# A nanobody against a MucBP domain

The surface covered by this nanobody lay on a MucBP domain-containing protein from Lactobacillaceae. It consisted of a stretch of β-strands bearing isoleucine, valine and histidine side chains, bordered by loops with exposed backbone and acidic groups. All structures and outcomes described here were computed, not measured, and the predicted effects on binding may be mistaken.

Target sequence: MEKGSVDVIYVDEHGNVLPGGDLTVVKDNVPVGESYSTTQKDFAGYTFVRMGTGSADVSGKVTPGTQHVIYVYSKNLDPVPEIKRGTVTVVYVDE

Starting nanobody: QVQLQESGGGLVQAGGSLRLSCAASGSTSSILDTDWDRQAPGKQRELVATINILGRTNYADSVKGRFTISRDNAKNTVYLQMNSLKPEDTAVYYCNAFAFIGLGGFDRYWGQGTQVTVSS

Predicted complex (target, then binder):
């Protein structure tokens, strides 16, 4: 196949697709060697962790077949209580 | 883990048709695409057709218009319908799928192959 494709997907660490992170075609059956790029996205309640093992580079050259660019996110934990900082005086609020 | 089993290969005369099946088992919901590749003796393996989780398909130029890849999600099976077969289509056909392996990682799982022989 003298042509290739690139898609991107956004998943959690368990391989579940994030809401709004469904597989999206970046390059569809284009000549091998064509440049491609993808972007990291923000997902409410999630933090980017790393590219997935087996992921193609975030940008690069198209190769034969399909390259999958895989962004991996971790679900944020429950908020911890915040403590005000920056003074020697402690302010007690909502405790 | 994903396991793939090809079937449907055989001997056919030029101009004939065959349908290959690729039955998947294991953690099949994690598959991002399923491909058919082929390798003739002494040749490099080549990608023949692909189908992704959105149903988008793509074909090698040498088979476009003659081969159709499709998927039956209820049976976890991908098919390759091969029409107007030519002696040049003679090869071992391999099903392969790109799927989750854990910890945000993905890899390609391969079947063992099925022989297709097209006589002139």
């Amino acid at each position: 196949m003298e042509k290739g494709s690139v898609d991107v997907i956004y998943v959690d660490e368990h391989g579940n697709v994030l809401p709004g992170g469904d597989l999206t075609v970046v390059k569809d059956n284009v000549p091998v060697g064509e440049s491609y790029s993808t972007t990291q996205k923000d997902f409410a309640g999630y933090t980017f962790v790393r590219m997935g093992t087996g992921s193609a580079d975030v940008s690069g050259k198209v190769t034969p077949g399909t390259q999958h660019v895989i962004y991996v996110y971790s679900k944020n934990l429950d908020p911890v209580p915040e403590i005000k900082r920056g003074t020697v005086t402690v302010v007690y609020v909502d405790e | 883990q994903v396991q793939l089993q090809e079937s449907g290969g055989g001997l056919v005369q030029a101009g004939g048709s065959l349908r290959l099946s690729c039955a998947a088992s294991g953690s099949t919901s994690s598959i991002l695409d399923t491909d058919w590749d082929r390798q003739a003796p002494g040749k490099q393996r080549e990608l023949v057709a692909t189908i992704n989780i959105l149903g988008r398909t793509n074909y090698a130029d040498s088979v476009k218009g003659r081969f159709t890849i499709s998927r039956d999600n209820a049976k976890n099976t991908v098919y390759l319908q091969m029409n107007s077969l030519k002696p040049e289509d003679t090869a071992v056909y391999y099903c392969n799928a790109f799927a989750f392996i854990g910890l945000g990682g993905f890899d390609r799982y391969w079947g063992q192959g099925t022989q297709v022989t097209v006589s002139s």

Residues are numbered sequentially along each chain, without an antibody numbering scheme. Every mutation was made in the binder, and each mutant was built on, and compared with, the best design so far.

## The strand face around the target's His68 and Ile70

The first mutant, Leu32 to Phe in CDR1, was predicted to be strongly detrimental to binding. Leucine had rested against the target's Ile9 and His68, whereas with phenylalanine no reliable binding arrangement emerged. Both side chains are hydrophobic, so the difficulty was probably shape: a rigid ring may not fit where a smaller, branched chain does.

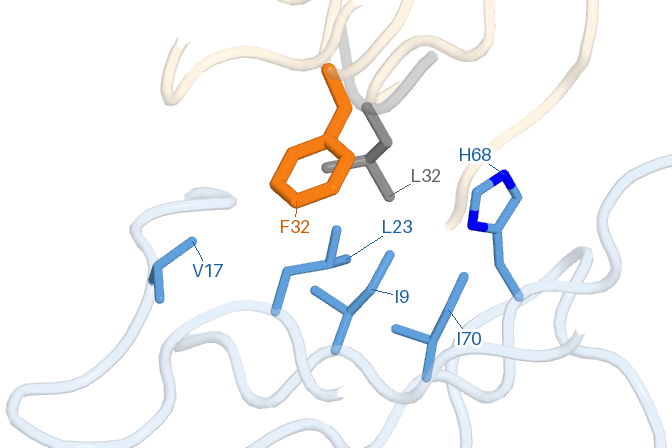
Leu32 to Phe near the target's Ile9, His68 and Ile70, with the old side chain gray, the new one orange and target residues blue. The close-ups each come from a single predicted structure, whose polar contacts are dashed; a bond that most other predictions lack is treated as absent in the text.

Phe106 to Ile, in CDR3, rendered the binder far less potent in the prediction. Phenylalanine had lain against the target's Ile70 while its backbone hydrogen-bonded to that of the target's Thr53. The mutant could not be placed with confidence. Isoleucine kept the greasy character, but perhaps lacked the reach and flat face of a ring.

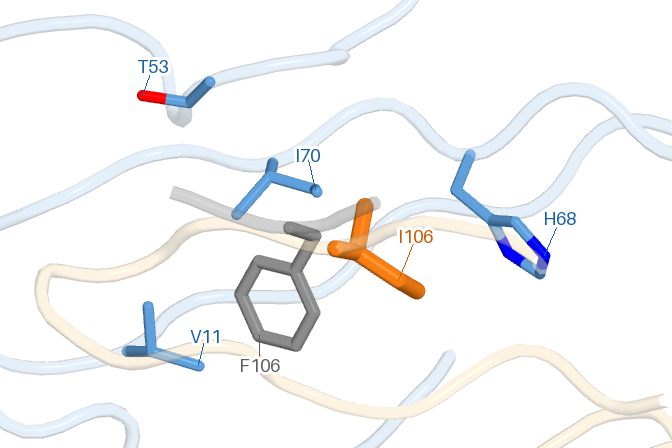
Phe106 to Ile, with the target's Val11, Thr53, His68 and Ile70.

Phe98 to Leu with Gly105 to Tyr, both in CDR3, seemed to hurt predicted binding badly. Phe98 had covered the target's Gly54, His68 and Ile70, and Gly105 had only grazed the target's Thr53. No convincing complex remained. Either the lost ring or the added bulk in the loop could have been responsible.

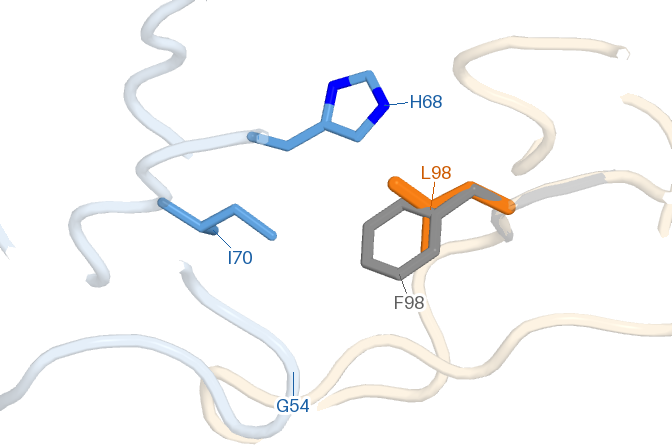
Phe98 to Leu, with the mutant laid onto the earlier design's pose beside the target's Gly54, His68 and Ile70.

With Phe98 to Thr alone, modelled engagement of the target waned sharply. Again there was no dependable pose, and this time position 98 was the only change. A small, partly polar side chain presumably could not cover the target's His68 and Ile70 as the ring had. The starting design remained the best so far.

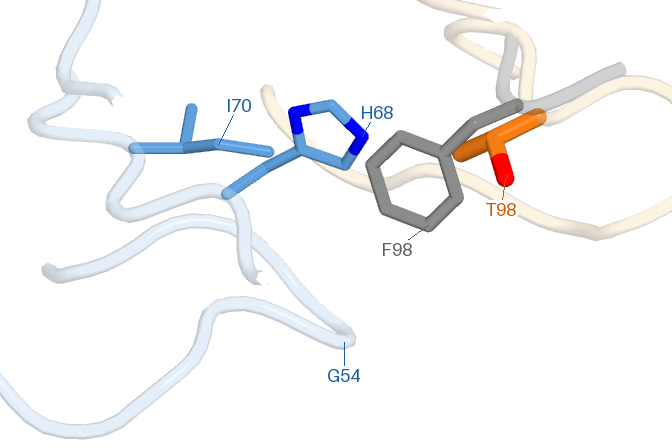
Phe98 to Thr, with the target's Gly54, His68 and Ile70.

## The loops bearing the target's Asp22 and Gly15

For Thr28 to Ile in CDR1 with Ile53 to Arg in CDR2, the prediction was enhanced binding. Position 28 made no steady contact before or after. Ile53 had touched the target's Leu23; arginine kept that contact and added a salt bridge to the target's Asp22. Its long aliphatic stem and charged tip suit a hydrophobic residue lying next to an acid, making it the likelier contributor, although neither mutation was tested alone.

Elsewhere, the binder's Asn52 met the target's Leu23, its Asn58 switched a hydrogen bond from the target's Asn29 to Asp28, and its Leu103 gained a backbone bond to the target's Glu13. Both mutations were carried forward.

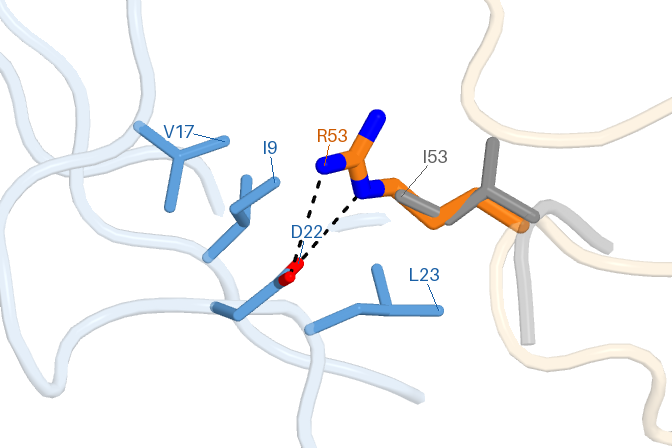
Ile53 to Arg, with the target's Ile9, Val17, Asp22 and Leu23.

Introducing Leu32 to Val and Arg53 to Lys brought a decline in predicted binding. Lysine preserved the contacts with the target's Asp22 and Leu23. Leu32, which by then reached the target's Ile9, His68 and Ile70, gave way to a valine touching Leu23 and His68 instead. CDR3 contacts also shifted. The shorter valine plausibly underfilled its site, but a cost from lysine could not be excluded.

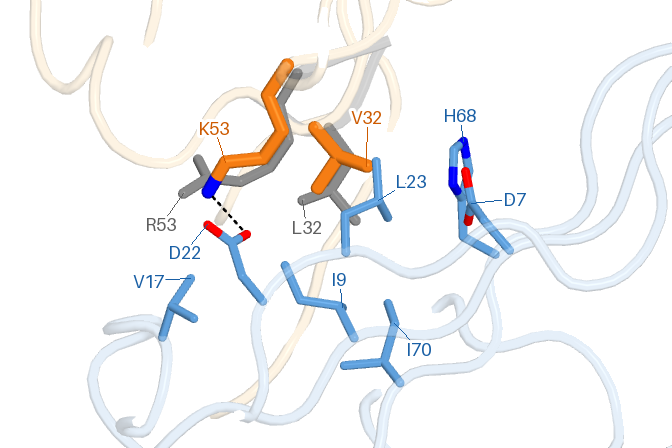
Leu32 to Val and Arg53 to Lys, with target residues including Ile9, Asp22, Leu23, His68 and Ile70.

The Ser30 to Asn mutant, in CDR1, was judged beneficial in the model. Serine had scarcely reached the target's Gly15, whereas asparagine hydrogen-bonded to its backbone. Glycine leaves its main chain accessible, and the slightly longer amide side chain apparently spanned the gap. This became the best design so far.

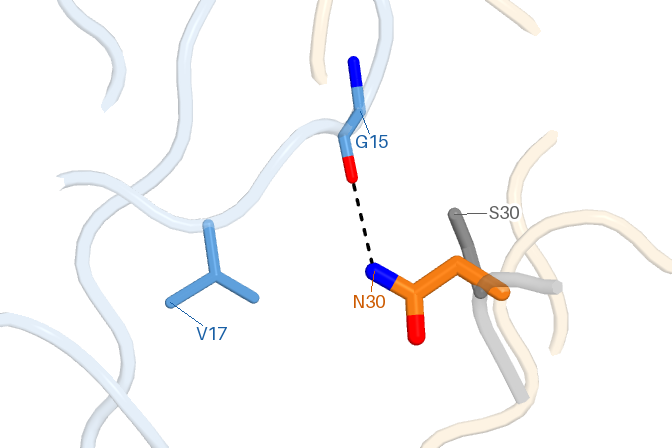
Ser30 to Asn, with the target's Gly15 and Val17.

Arg53 to Thr left the binder far less potent by prediction. The salt bridge to the target's Asp22 vanished, the contact with its Leu23 became marginal, and the binder's Leu32 lost touch with the target's Ile70. Threonine appeared to supply neither the charge nor the hydrophobic reach that this site could use.

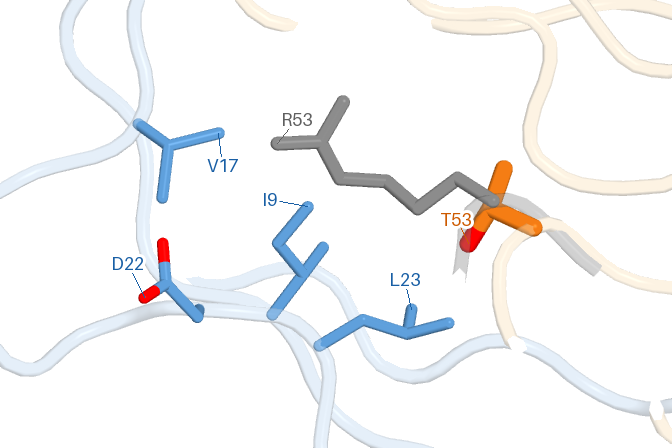
Arg53 to Thr, with the target's Ile9, Val17, Asp22 and Leu23.

## The rim near the target's Glu13, Arg50 and Leu23

Leu103 to Asp with Gly105 to His, both in CDR3, appeared to hurt modelled binding. The backbone of Leu103 had hydrogen-bonded to the target's Glu13 and Arg50; aspartate lost those bonds and merely brushed Arg50. Histidine gained a hydrogen bond and side-chain contact with the target's Thr53, but the binder's Gly104 lost its backbone bond to Glu13. An acid near a glutamate, or bulk in place of a flexible glycine, may have displaced the loop.

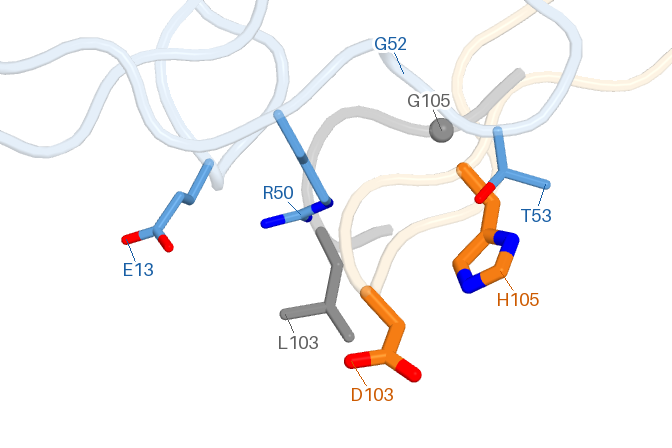
Leu103 to Asp and Gly105 to His, with the target's Glu13, Arg50, Gly52 and Thr53.

With Gly102 to Lys and Phe106 to Lys, predicted engagement fell steeply. Position 102, previously just skimming the target's Glu13, gained a backbone hydrogen bond to its Arg50. Lys106, however, kept no steady contact, giving up the target's Thr53 and Ile70. The binder's Phe100 moved from the target's His14 toward Val11, Gly52 and Ile70, while its Asn30 and Leu103 lost their bonds to the target's Gly15 and Glu13, respectively. Replacing a ring with a charge over hydrophobic surface was the likelier cause, though it was not isolated.

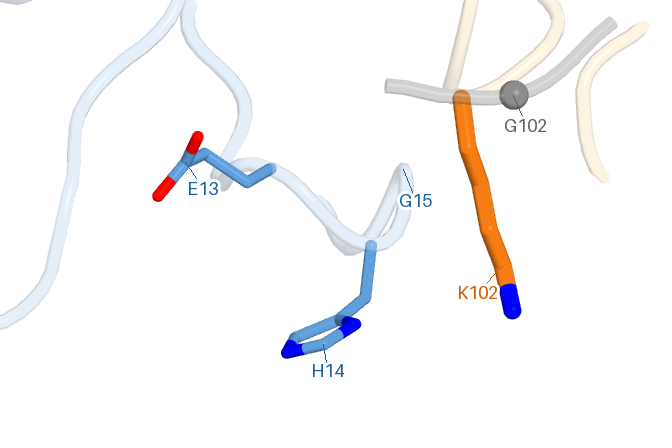
Gly102 to Lys, with the target's Glu13, His14 and Gly15.

Back in CDR2, the computed call for Arg53 to Ser was reduced binding. Like threonine, serine lost the salt bridge to the target's Asp22 and hardly reached its Leu23, which again suggested that a short polar side chain was inadequate. The penalty was milder than with threonine, perhaps because the binder's Leu32 kept its contacts.

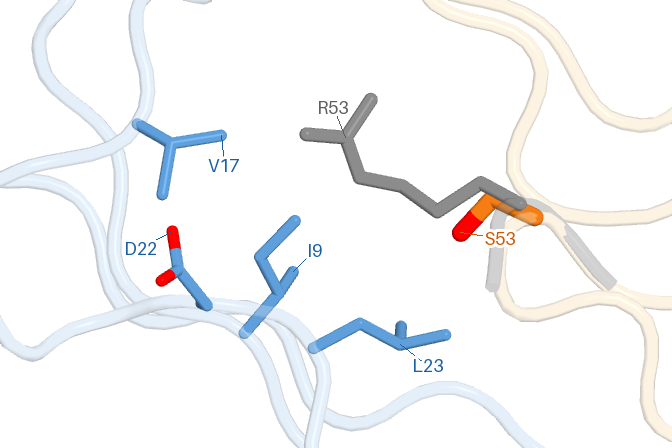
Arg53 to Ser, with the target's Ile9, Val17, Asp22 and Leu23.

Combining Asn30 to Arg with Leu103 to Tyr gave a drop in predicted binding. Arginine retained the bond to the target's Gly15 backbone, lay against that residue, and added hydrogen bonds to the target's His14 backbone and Asn16. Tyrosine kept the backbone bonds that leucine had made. These richer contacts did not explain the decline.

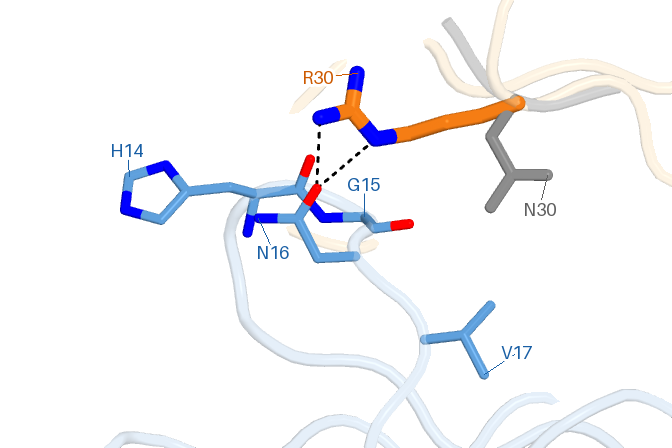
Asn30 to Arg, with the target's His14, Gly15, Asn16 and Val17.

The Leu103 to Gly mutant proved inconsequential in the model. Even without a side chain, the residue maintained its hydrogen bonds to the target's Glu13 and Arg50. This position evidently met the target through its main chain. Leucine was retained.

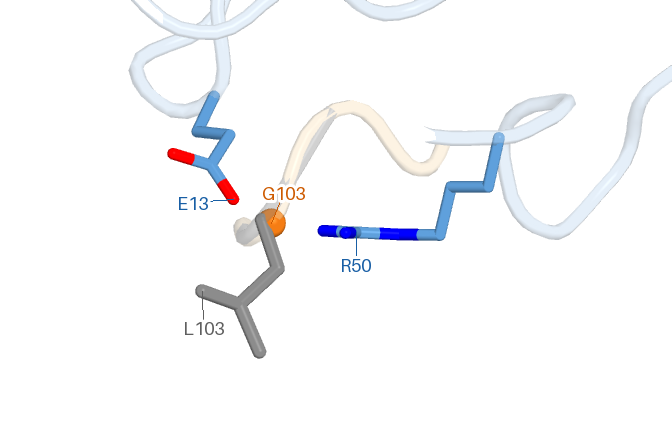
Leu103 to Gly, with the target's Glu13 and Arg50.

Leu103 to Tyr alone made the binder neither more nor less potent, as predicted, and was not kept. The same backbone bonds to the target's Glu13 and Arg50 persisted, so side-chain size seemed to matter little here. The result also pointed to Arg30 as the liability in the earlier pair, possibly because ordering and desolvating a long, charged side chain cost more than its hydrogen bonds returned.

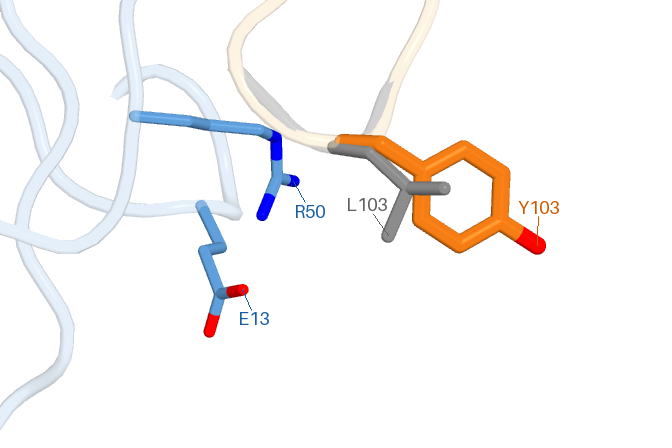
Leu103 to Tyr, with the target's Glu13 and Arg50.

## The target's Val11 and the adjoining surface

Ser29 to Phe in CDR1 with Phe106 to Trp in CDR3 seemed to help predicted binding. Serine had made no lasting contact, but phenylalanine settled against the target's Gly15 and Asn16. Tryptophan preserved the contact with the target's Ile70 and the backbone bond to its Thr53, and extended to its Val11. Both rings plausibly buried more surface, and the credit could not be divided.

The binder's Leu32 also gained the target's Leu23, and its Gly104 bonded to the backbone of the target's Thr53. In exchange, its Phe98 left the target's Gly54 and its Leu103 lost its backbone bonds. Both mutations were carried forward.

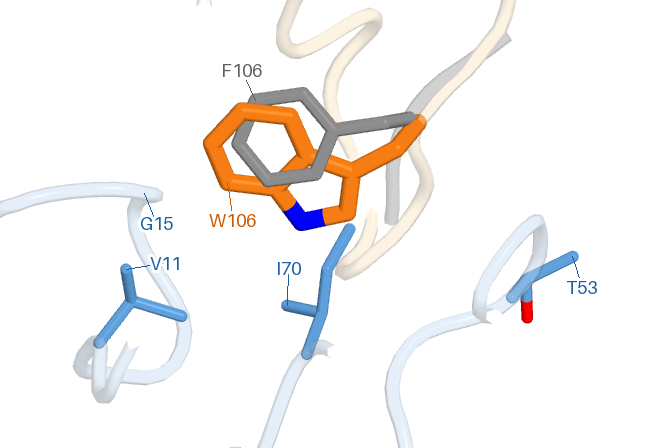
Phe106 to Trp, with the target's Val11, Gly15, Thr53 and Ile70.

With Phe98 to Glu and Gly104 to Ser, computed engagement weakened greatly. Phe98 had covered the target's His68 and Ile70, and Gly104 had paired with the backbone of its Thr53; the mutant had no trustworthy placement. A carboxylate is poorly suited to burial against isoleucine, consistent with the earlier replacements of Phe98, but serine may also have strained the loop.

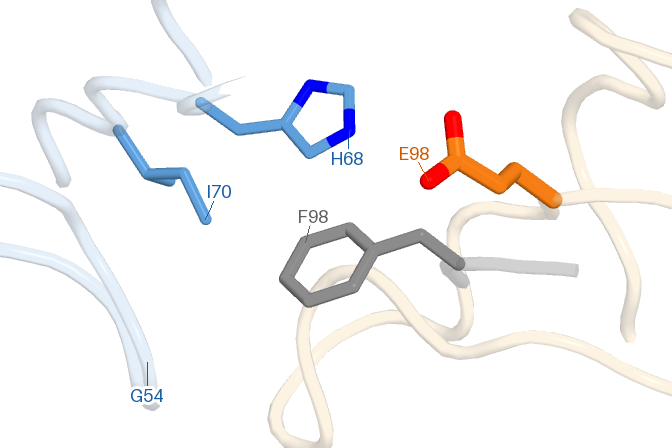
Phe98 to Glu, with the target's Gly54, His68 and Ile70.

For Arg53 to Phe with Trp106 to His, the prediction was much reduced binding. Arginine had held the target's Asp22 and Leu23, and tryptophan its Val11, Thr53 and Ile70, but no credible complex was found for the mutant. Phenylalanine cannot form a salt bridge, and histidine is smaller and more polar than tryptophan, so either change may have sufficed.

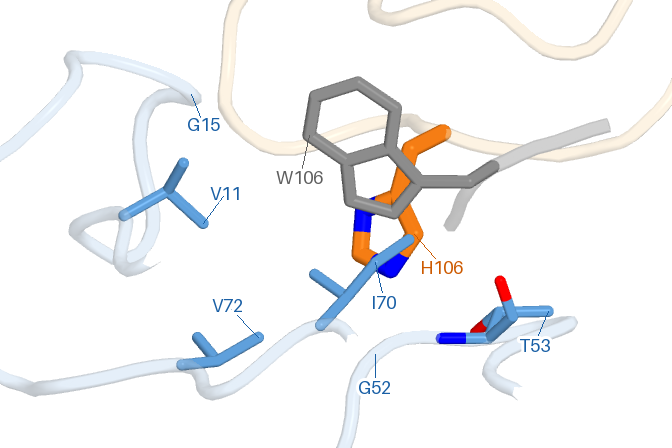
Trp106 to His, with target residues including Val11, Thr53, Ile70 and Val72.

## The interface as a whole

The best design overall carried Thr28 to Ile, Ser29 to Phe, Ser30 to Asn, Ile53 to Arg and Phe106 to Trp. It was predicted to bind far better than the starting nanobody, with a confidently modelled interface.

Final nanobody: QVQLQESGGGLVQAGGSLRLSCAASGSIFNILDTDWDRQAPGKQRELVATINRLGRTNYADSVKGRFTISRDNAKNTVYLQMNSLKPEDTAVYYCNAFAFIGLGGWDRYWGQGTQVTVSS

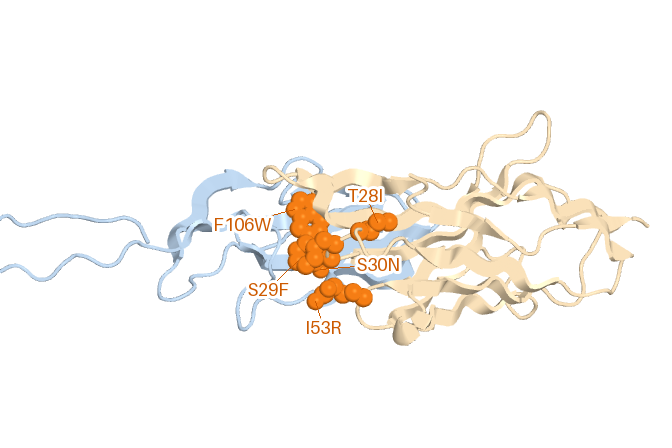
The final complex, with the target pale blue, the binder pale orange and the side chains that differ from the start as orange spheres.

At the centre, the predictions favored close hydrophobic cover of the target's Ile9, Val11, His68 and Ile70. This came from leucine at binder position 32, phenylalanine at 98 and a large aromatic at 106, where tryptophan appeared in the best design. Glycines at 104 and 105 accompanied backbone pairing of CDR3 with the target's Thr53, while position 103 accepted glycine, leucine or tyrosine.

At the edges, they favored arginine at binder position 53, spanning the target's Leu23 and Asp22, and asparagine at 30 for the target's Gly15 backbone, with Phe29 alongside. Never varied, the binder's Asp33 bonded to the target's His68, its Arg56 and Asn58 to the target's Asp28, and its Leu54 and Phe100 rested on the target's Leu23 and His14–Gly15 loop, respectively.

The predictions argued against a bulky ring at binder position 32, smaller or charged replacements for the rings at 98 and 106, short polar residues at 53, and a long charged side chain at 30, even one offering additional hydrogen bonds.